# An antibody Fv against an Acidithrix stress responsive A/B barrel domain protein

The binder covered a surface of helices, loops and a little strand on a stress responsive A/B barrel domain protein from Acidithrix. Structures and outcomes were all computed, with the effect of each change inferred from predictions of the interface rather than measured.

Target sequence: MLRHMVIFKFKEDTDPKAIDLLADELSKFYTGYVGFTKAIRGKDLKLRQGNGDLGICVDFESEQEFRAYADDKDHLELIKNYVAPIIESRAAVQIEI

Starting Fv: VH: QVQLQESGPGLVAPSQSLSITCTVSGFSLTDYKVNWVRQPPGKGLEWLGMINHEGITYYNSALKSRLSISKDNSKSQVFLKMNSLHTDDTARYYCARSYFLAMAYWGQGTTLTVSS VL: DIVLTQSPASLSASVGETVTITCRASGNEEVNVAWYQQKQGKSPQLLVYSTDKLADGVPSRFSGSGSGTQYSLKINSLQPEDFGSYYCQHGDKSSVTFGGGTKLEIK

Here is the predicted structure of the unmutated complex.
Amino acid sequence: MLRHMVIFKFKEDTDPKAIDLLADELSKFYTGYVGFTKAIRGKDLKLRQGNGDLGICVDFESEQEFRAYADDKDHLELIKNYVAPIIESRAAVQIEI
Amino acid sequence: QVQLQESGPGLVAPSQSLSITCTVSGFSLTDYKVNWVRQPPGKGLEWLGMINHEGITYYNSALKSRLSISKDNSKSQVFLKMNSLHTDDTARYYCARSYFLAMAYWGQGTTLTVSS
Amino acid sequence: DIVLTQSPASLSASVGETVTITCRASGNEEVNVAWYQQKQGKSPQLLVYSTDKLADGVPSRFSGSGSGTQYSLKINSLQPEDFGSYYCQHGDKSSVTFGGGTKLEIK
């Protein structure tokens, strides 16, 4: 089983409405997507300095399911429309669990 | 222009196997997912399964022991095989291309009659 | 698997009326629905995807809404070409489910 984890940091003066819209579209995408076992996302709680702004964790049965997710046309459209305009940086890791 | 077209045997005896082909055009099977859906006469739609762009398959849990979906990307064809047919499998069988969680493009469907 | 329950199972209405068809999901999880129209003898046609997004070429008298476990398709100012069957649909982690359908008959 593979765990994909992503941390987004948004541009400093990003409109909070754009962040809320992204969160809504992510929820719609994962609610309708076939091909994962678990998806968790949430805004950072601001408990430590140096944190990102939004975290995503998605579990897959296999590396092949992750590859399908990573190059999914609908997923890429969501990134283009809602992530790309506001993103400052992205960190990601895939680990075996 | 996106098109999907189903072709199948029309009439099959009980206990035999069904093989239906979905031929697609206007898109690549390496980019898009294809679903199989059936509709018994006078009844609703029932999802059978899907093959994604990477070739991973997902099946209706009630039917998965009898179903097999595969594809040939180079021929633009998706295949549905169903074993151990019953008269209850009499239906129109559709293939449809996914868009997000939805199915935006459908074939015309092909009718299968299971009759002794 | 999530069960989608559509209501009503059948509905008669006059041209010009507004009708609402509902789709309820089993369990407590939020779902995301698509809506289809199927005219007699034809393939289904996508009306709404992602709960509230209108598919290309669909008249604006159609609209989708909902949240949680309850979702609706609304047809304003019913036209003669709107009679037929309507289905909701949801995808879940490993499967896709259709509602049982609603038959809309024009009086």
């Amino acid at each position: 089983m593979l765990r994909h984890m992503v941390i987004f940091k948004f541009k400093e003066d990003t409109d909070p409405k754009a962040i809320d819209l992204l969160a809504d579209e992510l929820s719609k995408f994962y609610t309708g997507y076939v091909g994962f076992t678990k998806a968790i996302r949430g805004k950072d709680l601001k408990l430590r300095q140096g944190n990102g702004d939004l975290g995503i964790c998605v579990d897959f049965e296999s590396e092949q399911e992750f590859r399908a997710y990573a190059d999914d046309k609908d997923h890429l459209e969501l990134i283009k429309n809602y992530v790309a305009p506001i993103i400052e940086s992205r960190a990601a890791v895939q680990i075996e669990i | 222009q996106v098109q999907l077209q189903e072709s199948g045997p029309g009439l099959v005896a009980p206990s035999q196997s069904l093989s239906i082909t979905c031929t697609v055009s206007g898109f690549s099977l390496t980019d898009y997912k294809v679903n199989w859906v059936r509709q018994p006469p006078g009844k609703g739609l029932e999802w059978l399964g899907m093959i994604n762009h990477e070739g991973i398959t997902y099946y209706n849990s009630a039917l998965k022991s009898r179903l097999s979906i595969s594809k040939d990307n180079s021929k633009s064809q998706v295949f549905l095989k169903m074993n151990s047919l019953h008269t209850d499998d009499t239906a129109r069988y559709y293939c449809a291309r996914s868009y997000f969680l939805a199915m935006a493009y459908w074939g015309q469907g092909t009718t299968l009659t299971v009759s002794s | 698997d999530i069960v989608l329950t559509q209501s009503p199972a059948s509905l008669s209405a006059s041209v010009g009326e507004t009708v609402t068809i509902t789709c309820r999901a089993s369990g407590n999880e939020e779902v995301n629905v698509a809506w289809y129209q199927q005219k007699q003898g034809k393939s289904p046609q996508l009306l709404v995807y992602s709960t509230d997004k209108l598919a290309d070429g669909v008249p604006s008298r159609f609209s989708g809404s909902g949240s949680g476990t309850q979702y609706s398709l609304k047809i304003n100012s019913l036209q003669p070409e709107d009679f037929g069957s309507y289905y909701c649909q949801h995808g879940d982690k490993s499967s896709v489910t259709f509602g049982g359908g609603t038959k809309l008959e024009i009086k």

Numbering is sequential along each chain. Binder residues are marked heavy or light; all others belong to the target. Each candidate was built on and compared with the reference, the best design up to that point.

In the starting model, the heavy chain lay against the target from Gln64 to Glu77, and the light chain from Glu25 to Thr37. Both approached the loop around Val34.

## 1. Light N32S

Light N32S left the modelled interface about the same and was not kept. In CDR-L1, asparagine had hydrogen-bonded to the Lys28 backbone and packed against Lys28 and Thr31. The shorter serine retained only the Lys28 packing. New contacts from heavy Tyr32 and heavy Leu101 may have compensated.

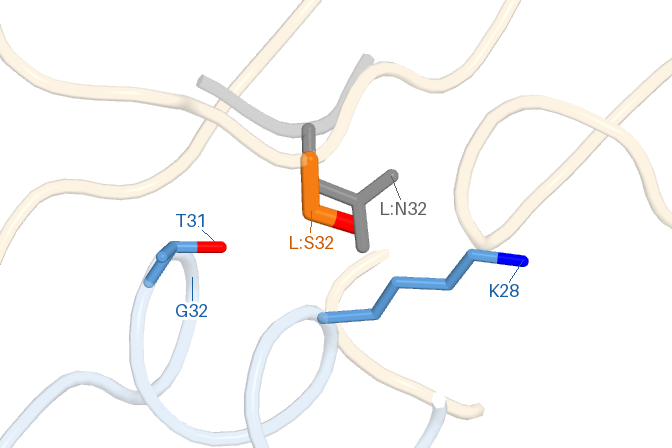
Light N32S beside target Lys28, Thr31 and Gly32, with the old side chain gray, the new one orange and target residues blue. Each close-up shows one of several predicted models, with close polar atoms joined by dashes; a bond that most other predictions lack is treated as absent in the text.

## 2. Light G91L/K93V

This CDR-L3 pair was predicted to diminish binding and was dropped. Light Leu91 packed against Gly32 and Val34, where glycine had made little contact. Light Val93 still met Phe36, but lost lysine's Thr37 contact and its main-chain hydrogen bond with Gly35. Either the added bulk or the branched valine may have shifted the loop.

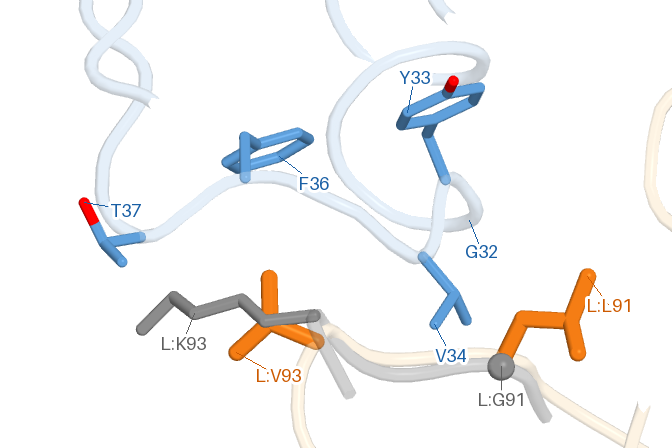
Light G91L/K93V with target Gly32, Tyr33, Val34, Phe36 and Thr37.

## 3. Light S94D

The calculation was indifferent to light S94D, so serine stayed. Both side chains only grazed Val34, suggesting that this CDR-L3 position was peripheral enough to tolerate a charge.

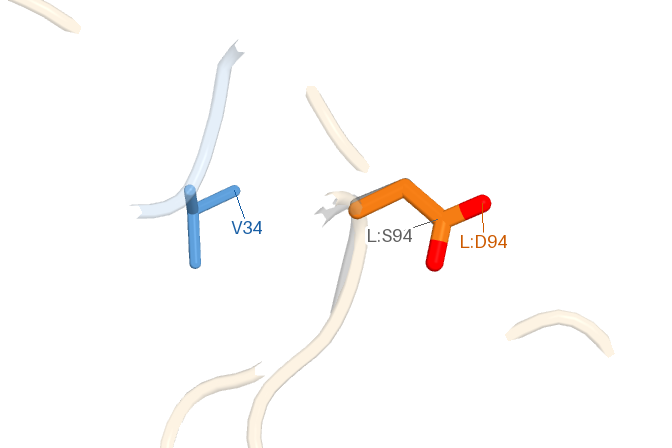
Light S94D near target Val34.

## 4. Heavy E54S

With heavy E54S the modelled interface improved, and this candidate became the reference. The CDR-H2 glutamate had packed against Ala68 and made a backbone hydrogen bond to Gln64, but its negative charge lay close to Asp71. Serine only brushed Gln64 and Ala68. Relief from repulsion probably outweighed the lost contacts.

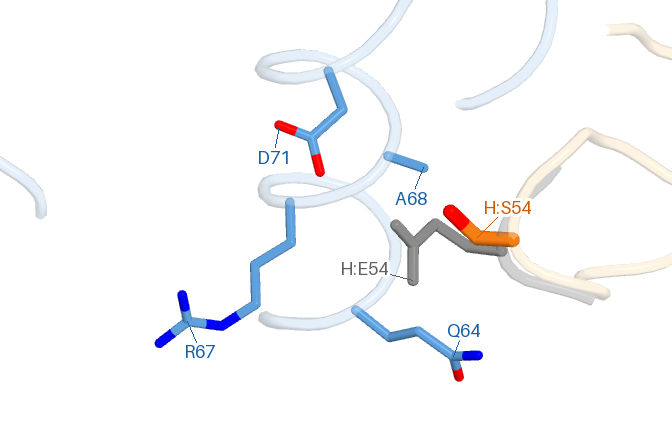
Heavy E54S with target Gln64, Arg67, Ala68 and Asp71.

## 5. Light G91S

Light G91S made no clear predicted difference and was set aside. Serine added packing against Gly32, while heavy-chain contacts with Phe29 and Val34 reshuffled. A small side chain seemed to fit here, without benefit.

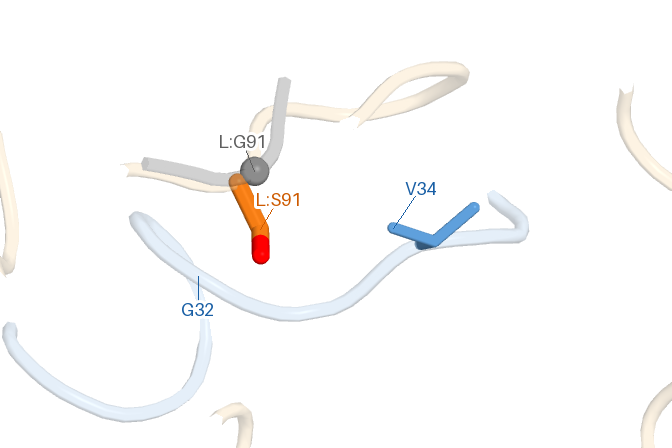
Light G91S beside target Gly32 and Val34.

## 6. Heavy H53N

The calculation disfavored heavy H53N, and histidine was retained. Asparagine preserved the hydrogen bond to the Ala68 backbone and the packing on that residue, but no longer met Asp72. The broader histidine ring probably covered this patch better than a small amide could.

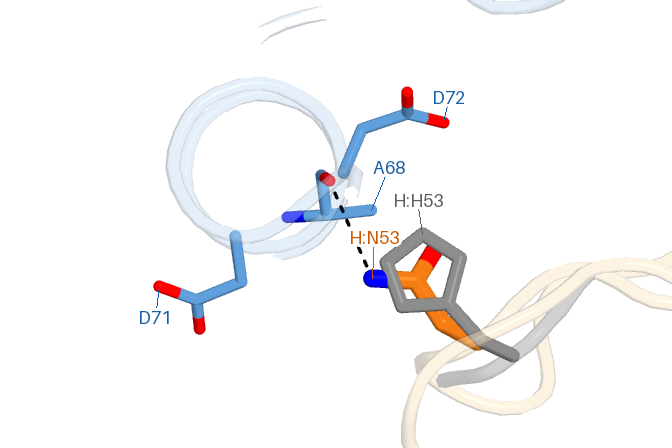
Heavy H53N with target Ala68, Asp71 and Asp72.

## 7. Heavy S54M

Heavy S54M was computed to be roughly neutral and was not adopted. Methionine packed against Arg67 and Ala68, in place of serine's marginal contacts. Two very different uncharged residues thus fared alike, supporting the inference that glutamate's charge had been the problem.

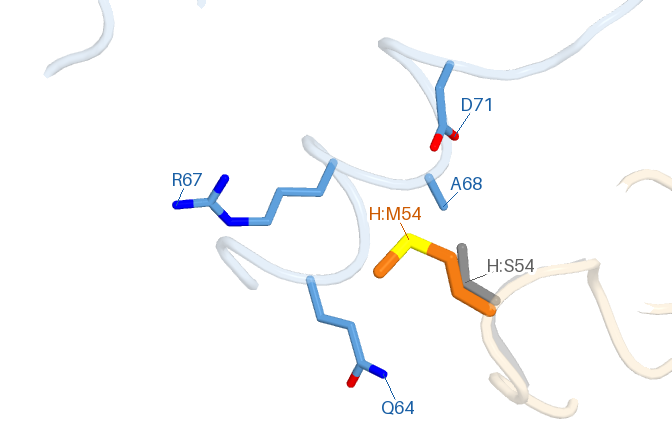
Heavy S54M with target Gln64, Arg67, Ala68 and Asp71.

## 8. Heavy I56P and light S95Y

The modelled interface deteriorated with heavy I56P/light S95Y, and both were discarded. Heavy Ile56 had packed against Gln64 and Glu65; proline kept only Gln64 and may also have constrained CDR-H2. Light Tyr95, like serine, hardly reached Val34. The lost packing was a plausible cause, though neither change was tested alone.

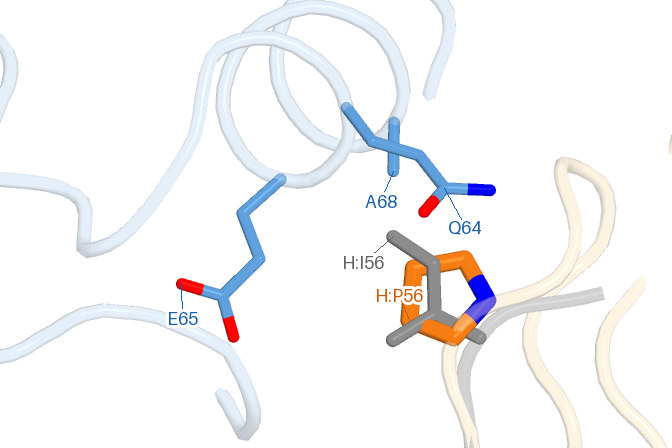
Heavy I56P with target Gln64, Glu65 and Ala68.

## 9. Light D52E

Light D52E was expected neither to help nor to hurt, so aspartate remained. The longer acid preserved the CDR-L2 salt bridge with Lys28 but also came near the like-charged Asp24. Extra reach brought no evident advantage.

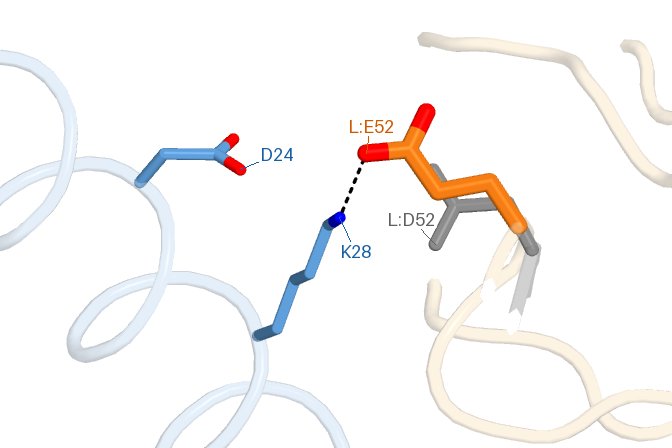
Light D52E with target Asp24 and Lys28.

## 10. Heavy Y58M and light D52G

Heavy Y58M/light D52G was computed to be strongly unfavorable and was rejected. Heavy Tyr58 had packed against Val34 and Gly35 and hydrogen-bonded to Glu65, while light Asp52 had paired with Lys28. Methionine lacks the ring and hydroxyl, and glycine cannot form a salt bridge. The candidate could not be placed reliably on the target, so its contacts were unknown.

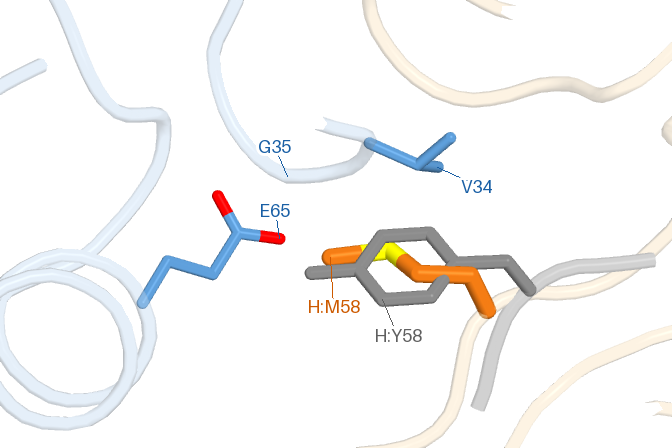
Heavy Y58M with target Val34, Gly35 and Glu65.

## 11. Heavy L101N and light V96F

Heavy L101N/light V96F was predicted to boost binding and became the reference. In CDR-H3, leucine had packed against Gly32 and Val34; asparagine kept only Gly32. In CDR-L3, phenylalanine now packed against Val34, which valine had scarcely reached. The ring may have covered this hydrophobic residue better, but the gain belonged to the pair.

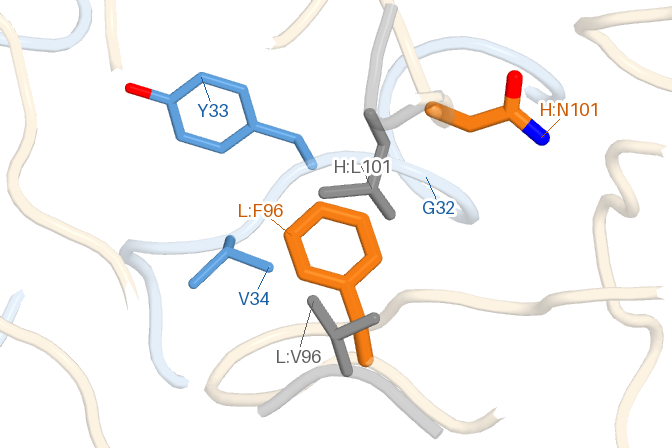
Heavy L101N/light V96F with target Gly32, Tyr33 and Val34.

## 12. Heavy M50A and light N32D

The modelled interface deteriorated sharply with heavy M50A/light N32D, and neither was kept. Heavy Met50 had packed against Val34, whereas alanine made no consistent contact. Light Asp32 still met Lys28 and Thr31 but lost the hydrogen bond to the Lys28 backbone. Since serine had lost that bond harmlessly, a gap beside Val34 or the new charge seemed a likelier cause.

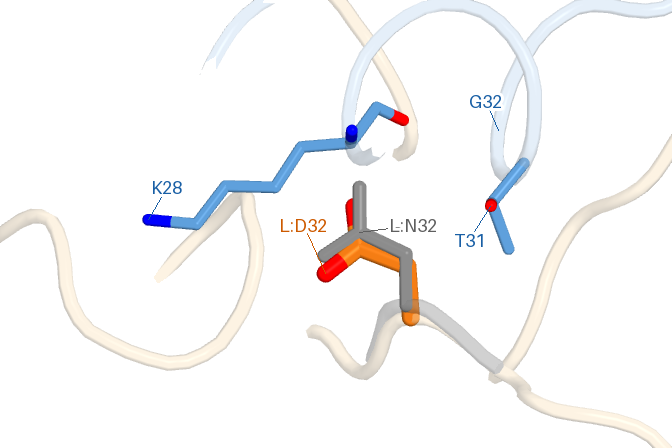
Light N32D with target Lys28, Thr31 and Gly32.

## 13. Light N32S/D52Q

Predicted binding held about level with light N32S/D52Q, and the reference stood. Light Ser32 packed against Lys28 and Thr31 without the backbone hydrogen bond. Light Gln52 replaced the Lys28 salt bridge with a hydrogen bond, and light Ser50 gained contact with that lysine. Neutral polar partners apparently sufficed here.

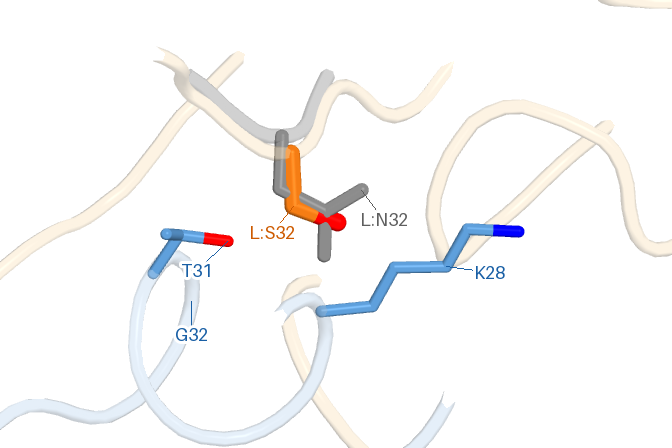
Light N32S with target Lys28, Thr31 and Gly32.

## 14. Heavy Y99F/F100L

The calculation showed no real preference for heavy Y99F/F100L, which was not carried forward. Heavy position 99 had little contact with either ring. Heavy Leu100 kept the packing and backbone hydrogen bond with Asp74 but lost Phe29 and Glu77, suggesting that those outer CDR-H3 contacts contributed little.

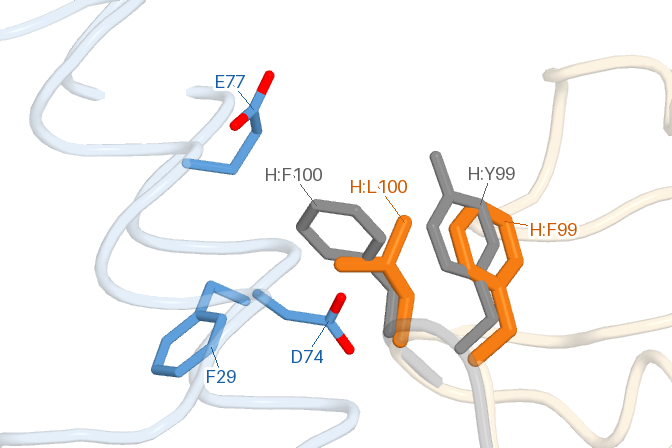
Heavy Y99F/F100L with target Phe29, Asp74 and Glu77.

## 15. Heavy D31L and light F96Y

Heavy D31L/light F96Y had little computed effect and was left out. In CDR-H1, leucine largely gave up aspartate's packing against Lys73. Light Tyr96 met Val34 as phenylalanine had, consistent with either ring suiting that site.

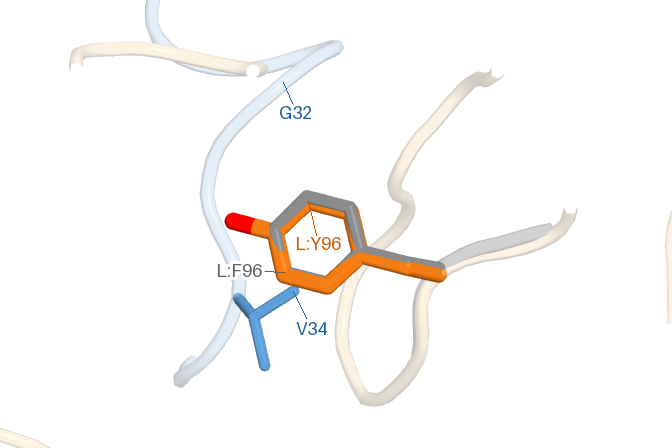
Light F96Y beside target Gly32 and Val34.

## 16. Light S50Y/D92Y

Light S50Y/D92Y was favored by the calculation and became the reference. Both original residues had made only glancing contacts. Light Tyr50 packed against Lys28, and light Tyr92 against Tyr30, Thr31 and Phe36. Light Glu30 gained Thr31 packing and an Arg41 salt bridge, and light Asn32 a hydrogen bond to Thr31.

These gains apparently outweighed the packing lost by light Asn32 on Lys28 and by heavy Phe100 on Phe29 and Glu77. The broad rings probably covered underused surface, though their separate contributions were unresolved.

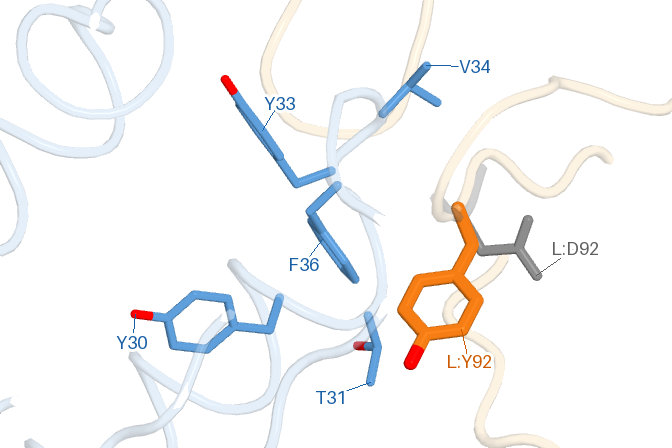
Light D92Y with target Tyr30, Thr31, Tyr33, Val34 and Phe36.

## What the predictions favored

The best design overall carried heavy E54S/L101N and light S50Y/D92Y/V96F. It was computed to be far more favorable than the start, with a confidently modelled interface.

Final Fv: VH: QVQLQESGPGLVAPSQSLSITCTVSGFSLTDYKVNWVRQPPGKGLEWLGMINHSGITYYNSALKSRLSISKDNSKSQVFLKMNSLHTDDTARYYCARSYFNAMAYWGQGTTLTVSS VL: DIVLTQSPASLSASVGETVTITCRASGNEEVNVAWYQQKQGKSPQLLVYYTDKLADGVPSRFSGSGSGTQYSLKINSLQPEDFGSYYCQHGYKSSFTFGGGTKLEIK

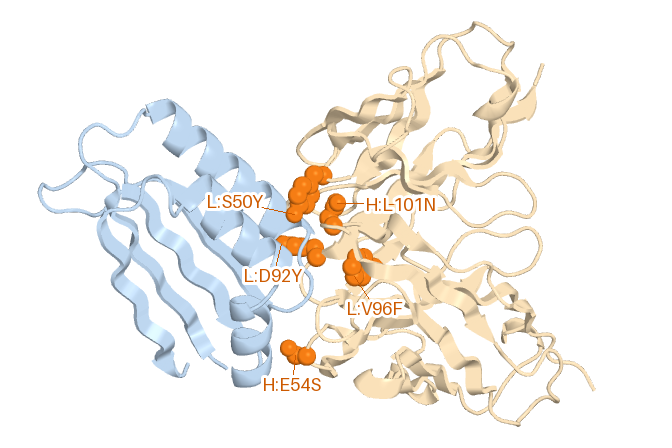
The final complex, with the target pale blue, the binder pale orange and side chains that differ from the start as orange spheres.

The predictions favored large hydrophobic or aromatic side chains around Val34, supplied by heavy Met50, heavy Tyr58 and light Phe96. They also favored the tyrosine pair at light 50 and 92, covering Lys28 and the Tyr30, Thr31 and Phe36 patch. Light Lys93 held the adjoining loop through main-chain hydrogen bonds.

Along the stretch from Gln64 to Asp72, the preferred residues were histidine at heavy 53, an uncharged side chain at heavy 54 and, less certainly, isoleucine at heavy 56. Heavy Lys33 and light Lys53 formed salt bridges with Asp72 and Glu25, but were never varied.

The clearest things to avoid were an acid beside Asp71 and the replacement of heavy His53 with asparagine. The largest predicted losses came when heavy Met50 or Tyr58 was made smaller, each alongside another change, so the cautious choice was to preserve that packing around Val34.